# Side chains at the interface of a minibinder and a Nocardia amino acid transporter

The target was an amino acid transporter from Nocardia, possibly a single domain of it.

Target sequence: MTPTAVASMLSEFTAPWWVCGGWAIDAFTDSPRVHSDIDVAMFRTDLPALRKALDGYLHIWSAGPDGIRPLDERFPEMPDSAEQVWLRRDAMSPWLLDVLLTPDRDGAWVNKRDDSWVAPLDQVTWVDAAGIRYLNPELVLIFKVKHARPKDRTDLERAWPKLNDAQRTTLRTYVDRHHPTHGWLPLMT

Starting minibinder sequence: MTEEDVEKMTDEDRKLFYRFFSGLATEEEEKKVEELFKKYGLEDDPEGRFELAVLIIKYIQENQ

In silico complex, binder last:
Amino acid sequence: MTPTAVASMLSEFTAPWWVCGGWAIDAFTDSPRVHSDIDVAMFRTDLPALRKALDGYLHIWSAGPDGIRPLDERFPEMPDSAEQVWLRRDAMSPWLLDVLLTPDRDGAWVNKRDDSWVAPLDQVTWVDAAGIRYLNPELVLIFKVKHARPKDRTDLERAWPKLNDAQRTTLRTYVDRHHPTHGWLPLMT
Amino acid sequence: MTEEDVEKMTDEDRKLFYRFFSGLATEEEEKKVEELFKKYGLEDDPEGRFELAVLIIKYIQENQ
């Protein structure tokens, strides 16, 4: 699944959605790689708009710690504990996409790891020439720093030279405050 | 998580995962699925569940 394929799939969905993770780093660095998955997010409060856009096209299932179940006329309520929706064409088809449900504050983006960090979506995302919205690279890296897998370090090394001063400051300040001995700190010079 | 992780499962365990990810599992079967994640050392977080669901469905379609 590519960002362009997701954009085609979500073409009738008019509320904001954005690409995260390694695909967002690739877009920022203009350095495409092969990915096994794609991280896509939207505001949880926009779920009614997603249901309208996908009606008659894709099945939507809530996915959470208590399992998966349809989100449809029989089961119209999203469980409070569910953090994602999963999309497929029908019951005989493979899962196509998971969509992360993120909080908002009156349409403003809220950092899921620090709810005091609120910003306009346009401040924390950017839009490419094709009109696809991506999470800013410093935030992608902030969400990766805790686990810091080898591929996440590669993302850091690729993105860092292309970050502006404000992005570098944001990332380094966050990591220094929350992970003061982290192995990424020497790489952020 | 890889295709090899699914290939090493028993047929019975793959079928139980298949019912679970298809929305057909009973409450008792859901508890057994939790045990299967532990049995195979698989991550039982939202991202791990989605990744396994994709791999299980693919395996069943390719082999049956």

All structures and binding effects described here were predicted by computation, and none was measured.

## The aromatic side chains of helices 2 and 4

Step 1 made two edits to the starting binder, F20→Y/F50→K, and predicted affinity fell. In the parent sequence, meaning the best design so far, F20 on helix 2 had rested against target G67, while F50 on helix 4 had nestled among target W86, W95, L97 and D98. The variant could not be placed on the target with confidence, so there were no new contacts to inspect. A flexible, charged lysine was plausibly a poor substitute for a ring beside two tryptophans, but the tyrosine's added hydroxyl may also have mattered. Neither edit was kept.

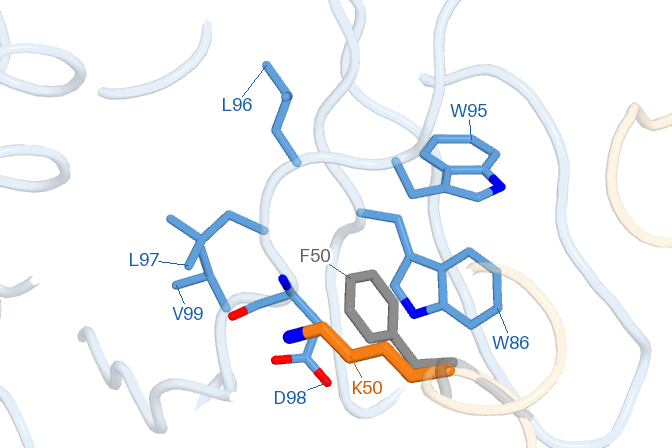
The binder's F50→K edit, with the variant laid onto the parent's pose, showing the old side chain in gray, the new one in orange, and target W86, W95, L96, L97, D98 and V99 in blue. In every panel, a dashed line is a polar contact in that particular model; a bond that most other predictions lack is treated as absent in the text.

Step 2, F21→M on helix 2, left the design less likely to bind, by the model. Binder F21 had pressed its ring against target W86 and formed a backbone hydrogen bond with target W95. With methionine, no reliable bound arrangement emerged. Methionine is also hydrophobic and has the same backbone groups, which suggested that the flat, rigid shape of the ring was what mattered. F21 stayed.

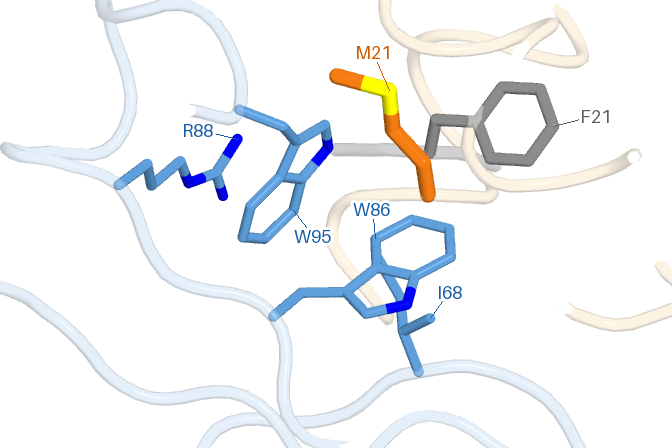
F21→M, superimposed on the parent's pose, with target I68, W86, R88 and W95.

## Helix 3 and the target loop at D66

Step 3 introduced E30→T on helix 3, and predicted affinity rose sharply. The binder's glutamate had only grazed target D66, whereas threonine settled against it. Glutamate and aspartate are both negatively charged, so a likely explanation was that a short, neutral side chain removed a repulsion and allowed a closer fit. A residue with almost no contact could thus still be a liability. T30 became part of the parent sequence.

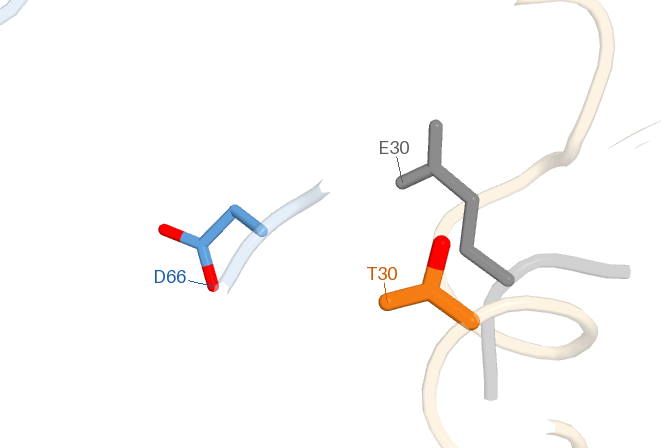
E30→T on the binder, beside target D66.

## Helix 4 and the loop before it

In step 4, A53→L brought a large predicted loss. The small methyl group of binder A53 had sat against target W86. Leucine reached target G67 and I68 as well as W86, but the binder as a whole adopted a different pose. There was probably too little room for leucine in the original arrangement, in which case its extra contacts reflected displacement more than a better fit. Alanine was retained.

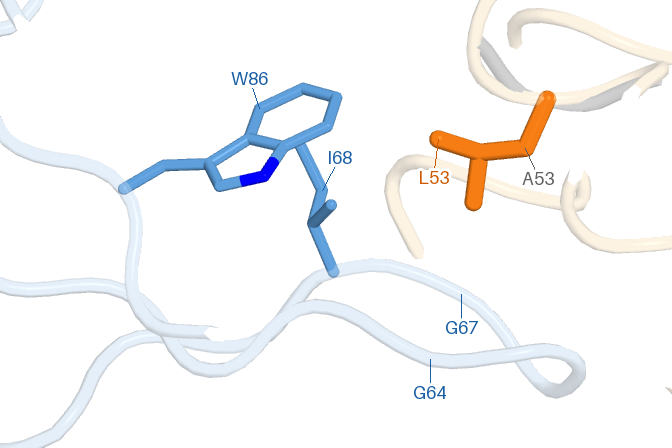
A53→L, with the old binder laid onto the new pose, near target G64, G67, I68 and W86.

Step 5 tried E51→D, which was expected to hurt considerably. Binder E51 had made no consistent contact with the target, but the aspartate lay close to target D37, a like charge. Aspartate is one methylene shorter than glutamate and may have had less freedom to turn its carboxylate away. Even a conservative substitution can move a charge to an awkward place. The edit was dropped.

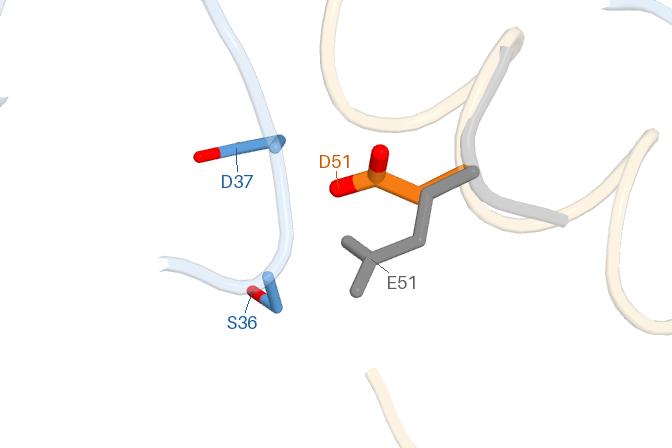
E51→D on the binder, with target S36 and D37.

Step 6 combined E43→Y/F50→K, and predicted affinity fell steeply. Binder E43, in the loop before helix 4, had made only glancing contact with target R149, while F50 had occupied the patch formed by target W86, W95, L97 and D98. The model found no trustworthy placement for the variant. The lysine, shared with step 1, was the natural suspect, although it was never tested alone. The parent sequence was unchanged.

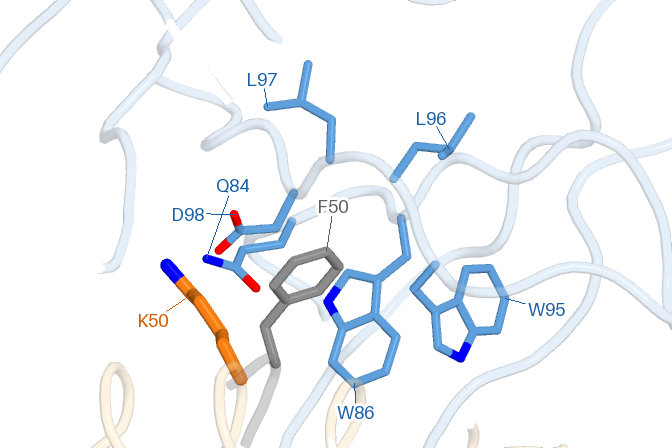
F50→K, overlaid on the parent's pose, among target Q84, W86, W95, L96, L97 and D98.

## In and around the target's tryptophan patch

Step 7 paired S22→Q/I57→Q, and the design was more likely to bind, by the model. On helix 2, S22 had only brushed target W61, I68 and R88, whereas Q22 formed a hydrogen bond with R88. On helix 4, I57 had scarcely reached target W95, whereas Q57 hydrogen-bonded to the backbone of target S93. Binder R49 also came to lie against target W86.

Glutamine carries a neutral amide on a fairly long arm, which probably suited the polar groups bordering the tryptophans. This step alone could not divide the credit between the edits, and both joined T30 in the parent sequence.

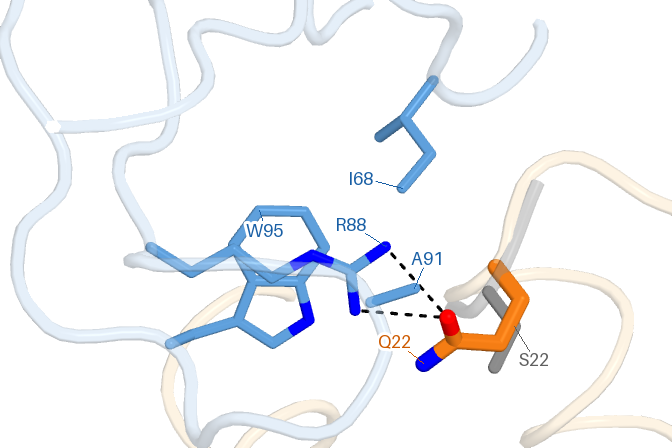
S22→Q on the binder, with target I68, R88, A91 and W95.

Step 8, F50→H, gave a predicted loss. Histidine kept the phenylalanine's contacts with target W86 and D98 and added packing and a hydrogen bond with target D37, but it gave up target W95 and L97. The effects spread further. Binder D44 gained a salt bridge with target K146 and a backbone hydrogen bond with target H147, which binder D45 also touched. Meanwhile, binder R49 lost its hydrogen bonds to the backbone of target G64 and P65, along with its contact with W86. The new polar interactions apparently did not repay what was lost, and F50 remained.

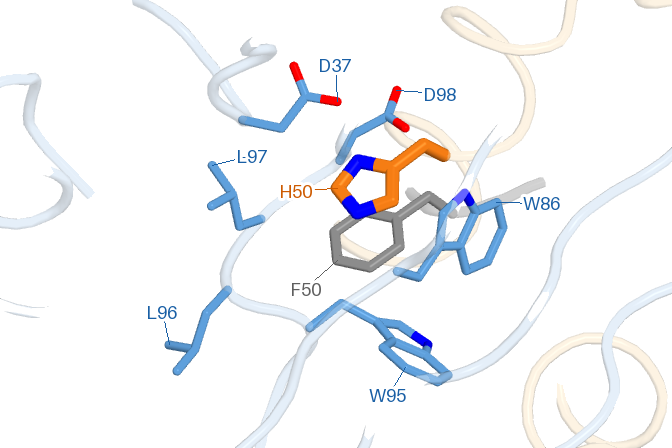
F50→H on the binder, with target D37, W86, W95, L96, L97 and D98.

With Q22→F/P46→L in step 9, the design became much less likely to bind, by the model. Binder Q22 had been hydrogen-bonded to target R88, and P46 on helix 4 had leaned on target Q84. No dependable complex was predicted afterward. A phenylalanine side chain cannot reproduce the amide's hydrogen bond, and leucine replaces a compact, backbone-restraining ring with a bulkier group. Either change could have been responsible, and both were discarded.

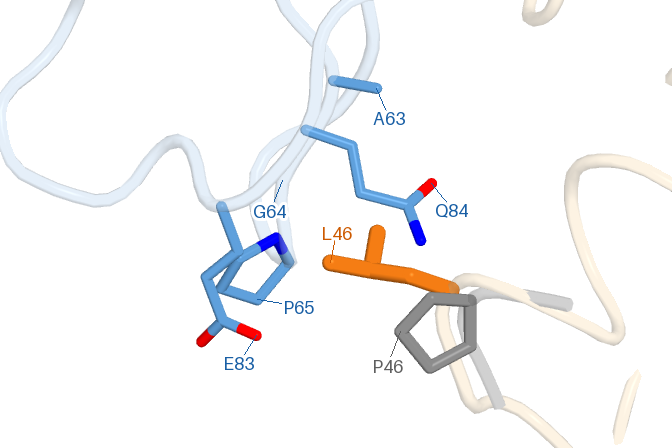
P46→L on the binder, with target A63, G64, P65, E83 and Q84.

Step 10 made the edit F50→L, and predicted affinity dropped a long way. Where the binder's phenylalanine had lain against target W86, W95, L97 and D98, leucine left the model unsure how the proteins would meet. Hydrophobic character alone therefore seemed insufficient. Histidine, polar but flat, had at least preserved a bound pose, which pointed to ring shape as an important property here. The parent sequence kept F50.

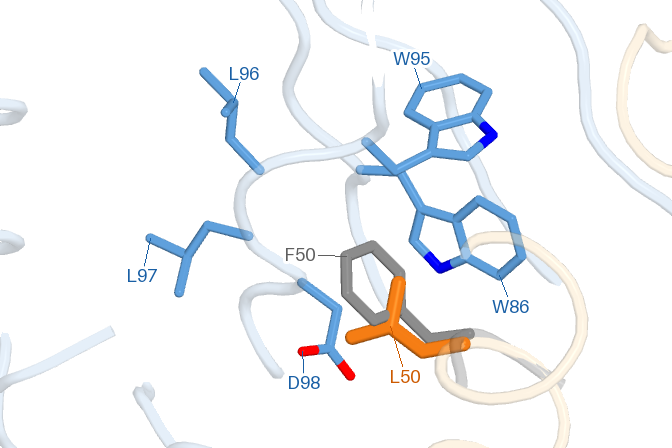
F50→L, laid onto the parent's pose, with target W86, W95, L96, L97 and D98.

Step 11, Q57→I, restored the starting residue and was expected to hurt. The hydrogen bond to the backbone of target S93 disappeared, and isoleucine made only faint contact with target P94 and W95. Because binder Q22 was still present, this comparison isolated one of the edits from step 7 and indicated that Q57 contributed in its own right. The target's loop backbone presumably favored a hydrogen-bonding partner, which a hydrocarbon side chain could not supply. Q57 was kept.

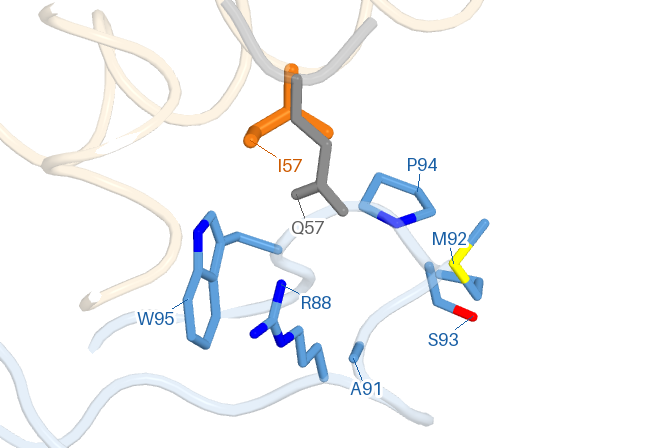
Q57→I on the binder, with target R88, A91, M92, S93, P94 and W95.

Step 12 tested Q22→L, and the predicted loss was large. Leucine could not keep the hydrogen bond to target R88 and merely skimmed that residue and target W61. It appeared to surrender a specific polar interaction without gaining useful packing. This supported glutamine over leucine, though it did not reveal how much glutamine had added over the original serine. Q22 stayed in the parent sequence.

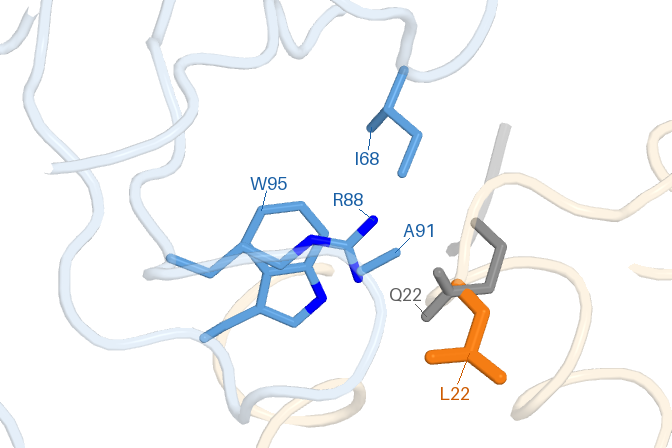
Q22→L on the binder, with target I68, R88, A91 and W95.

## The target's G64 to G67 turn and neighboring strands

Step 13 introduced F20→R on helix 2, for a predicted gain. Arginine preserved the phenylalanine's contact with target G67 and added a hydrogen bond to the backbone of target G64. Binder R49 changed partners at the same time, releasing the backbone of target G64 and P65, leaving W86, and forming a salt bridge with target E83.

Arginine can pack with its long stem while donating hydrogen bonds from its tip, and glycines leave the backbone easy to reach. One reading was that R20 took over at the turn and freed R49 to pair with an acid. R20 was carried forward.

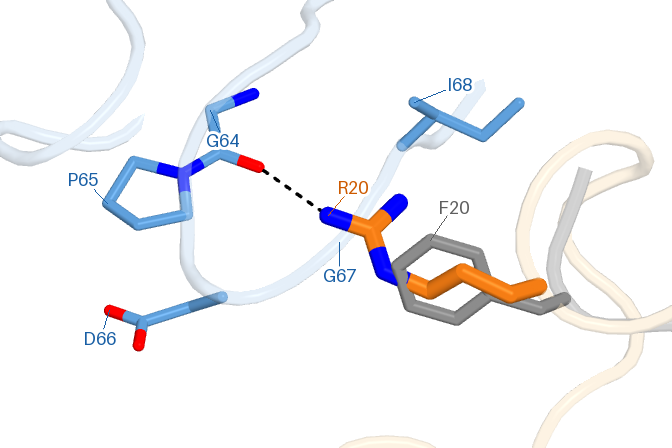
F20→R on the binder, with target G64, P65, D66, G67 and I68.

In step 14, R49→A on helix 4 made predicted affinity fall sharply. Binder R49 had rested on target P65 and formed the salt bridge with target E83, while alanine managed only a marginal contact with target W86. Binder P46 also lost its contact with E83, and binder E51 moved against target D37, bringing like charges together. The arginine therefore seemed to provide both charge pairing and support for the position of its helix. It was retained.

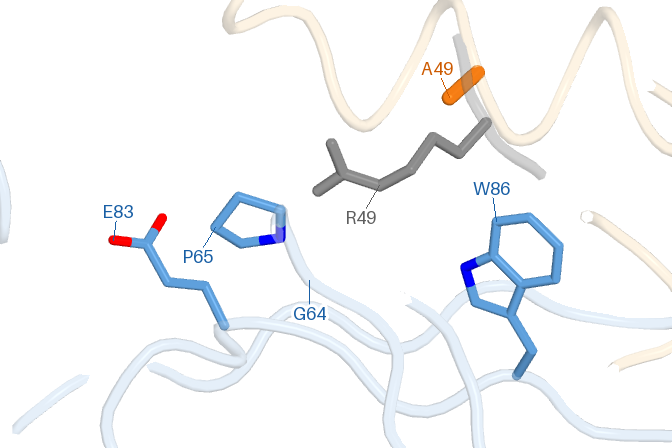
R49→A on the binder, with target G64, P65, E83 and W86.

Step 15, F50→V, was expected to hurt greatly. The binder's ring had spanned target W86, W95, L97 and D98, and with valine there was no convincing docked structure. Valine is short, branches next to the backbone and is less favorable in helices, so it probably could not cover the same surface. The result agreed with the one for leucine, and the edit was not kept.

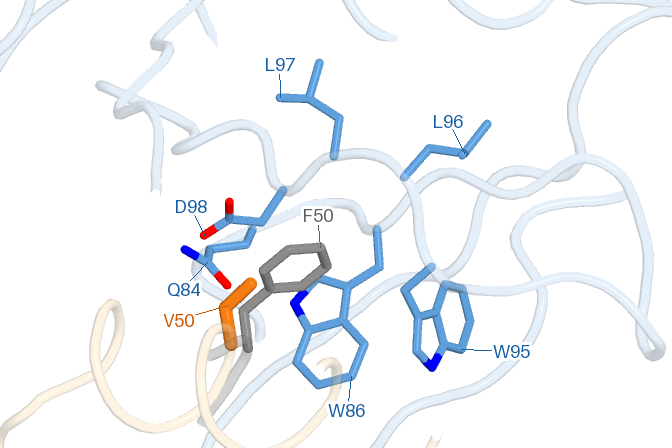
F50→V, superimposed on the parent's pose, with target Q84, W86, W95, L96, L97 and D98.

## The interface as a whole

The best design was the one from step 13, carrying F20→R/S22→Q/E30→T/I57→Q. Its predicted affinity was far higher than that of the starting binder, and its interface was modelled with confidence.

Final sequence: MTEEDVEKMTDEDRKLFYRRFQGLATEEETKKVEELFKKYGLEDDPEGRFELAVLIQKYIQENQ

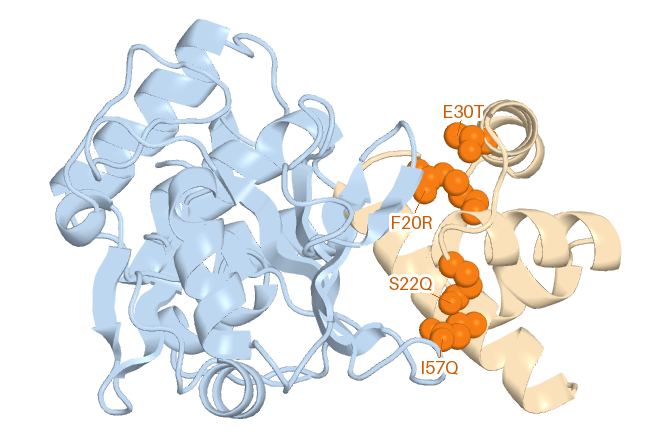
The whole final complex, with the target in pale blue, the binder in pale orange and the side chains that differ from the start as orange spheres.

The predictions favored a binder with an aromatic center: F21 against target W86, and F50 across target W86, W95, L97 and D98. Beside these, position 53 did better with a small alanine than with leucine. Binder P46 lay against target E83 and Q84, although its importance was never tested separately.

Around that center, the predictions favored polar side chains long enough to reach specific partners. Binder R20 bonded to the backbone of target G64, Q22 to target R88, and Q57 to the backbone of target S93 and W95, while R49 paired with target E83. Near target D66, a neutral threonine at position 30 was preferred to glutamate.

The changes to avoid, by the model, were replacing either central phenylalanine, adding bulk at position 53, and exchanging the polar groups at positions 22, 49 or 57 for hydrocarbon. Acids facing the target's aspartates also called for care. Even in the best design, binder E47 remained near target D39 and binder E51 near target D37, and shortening E51 to aspartate had brought a large predicted loss.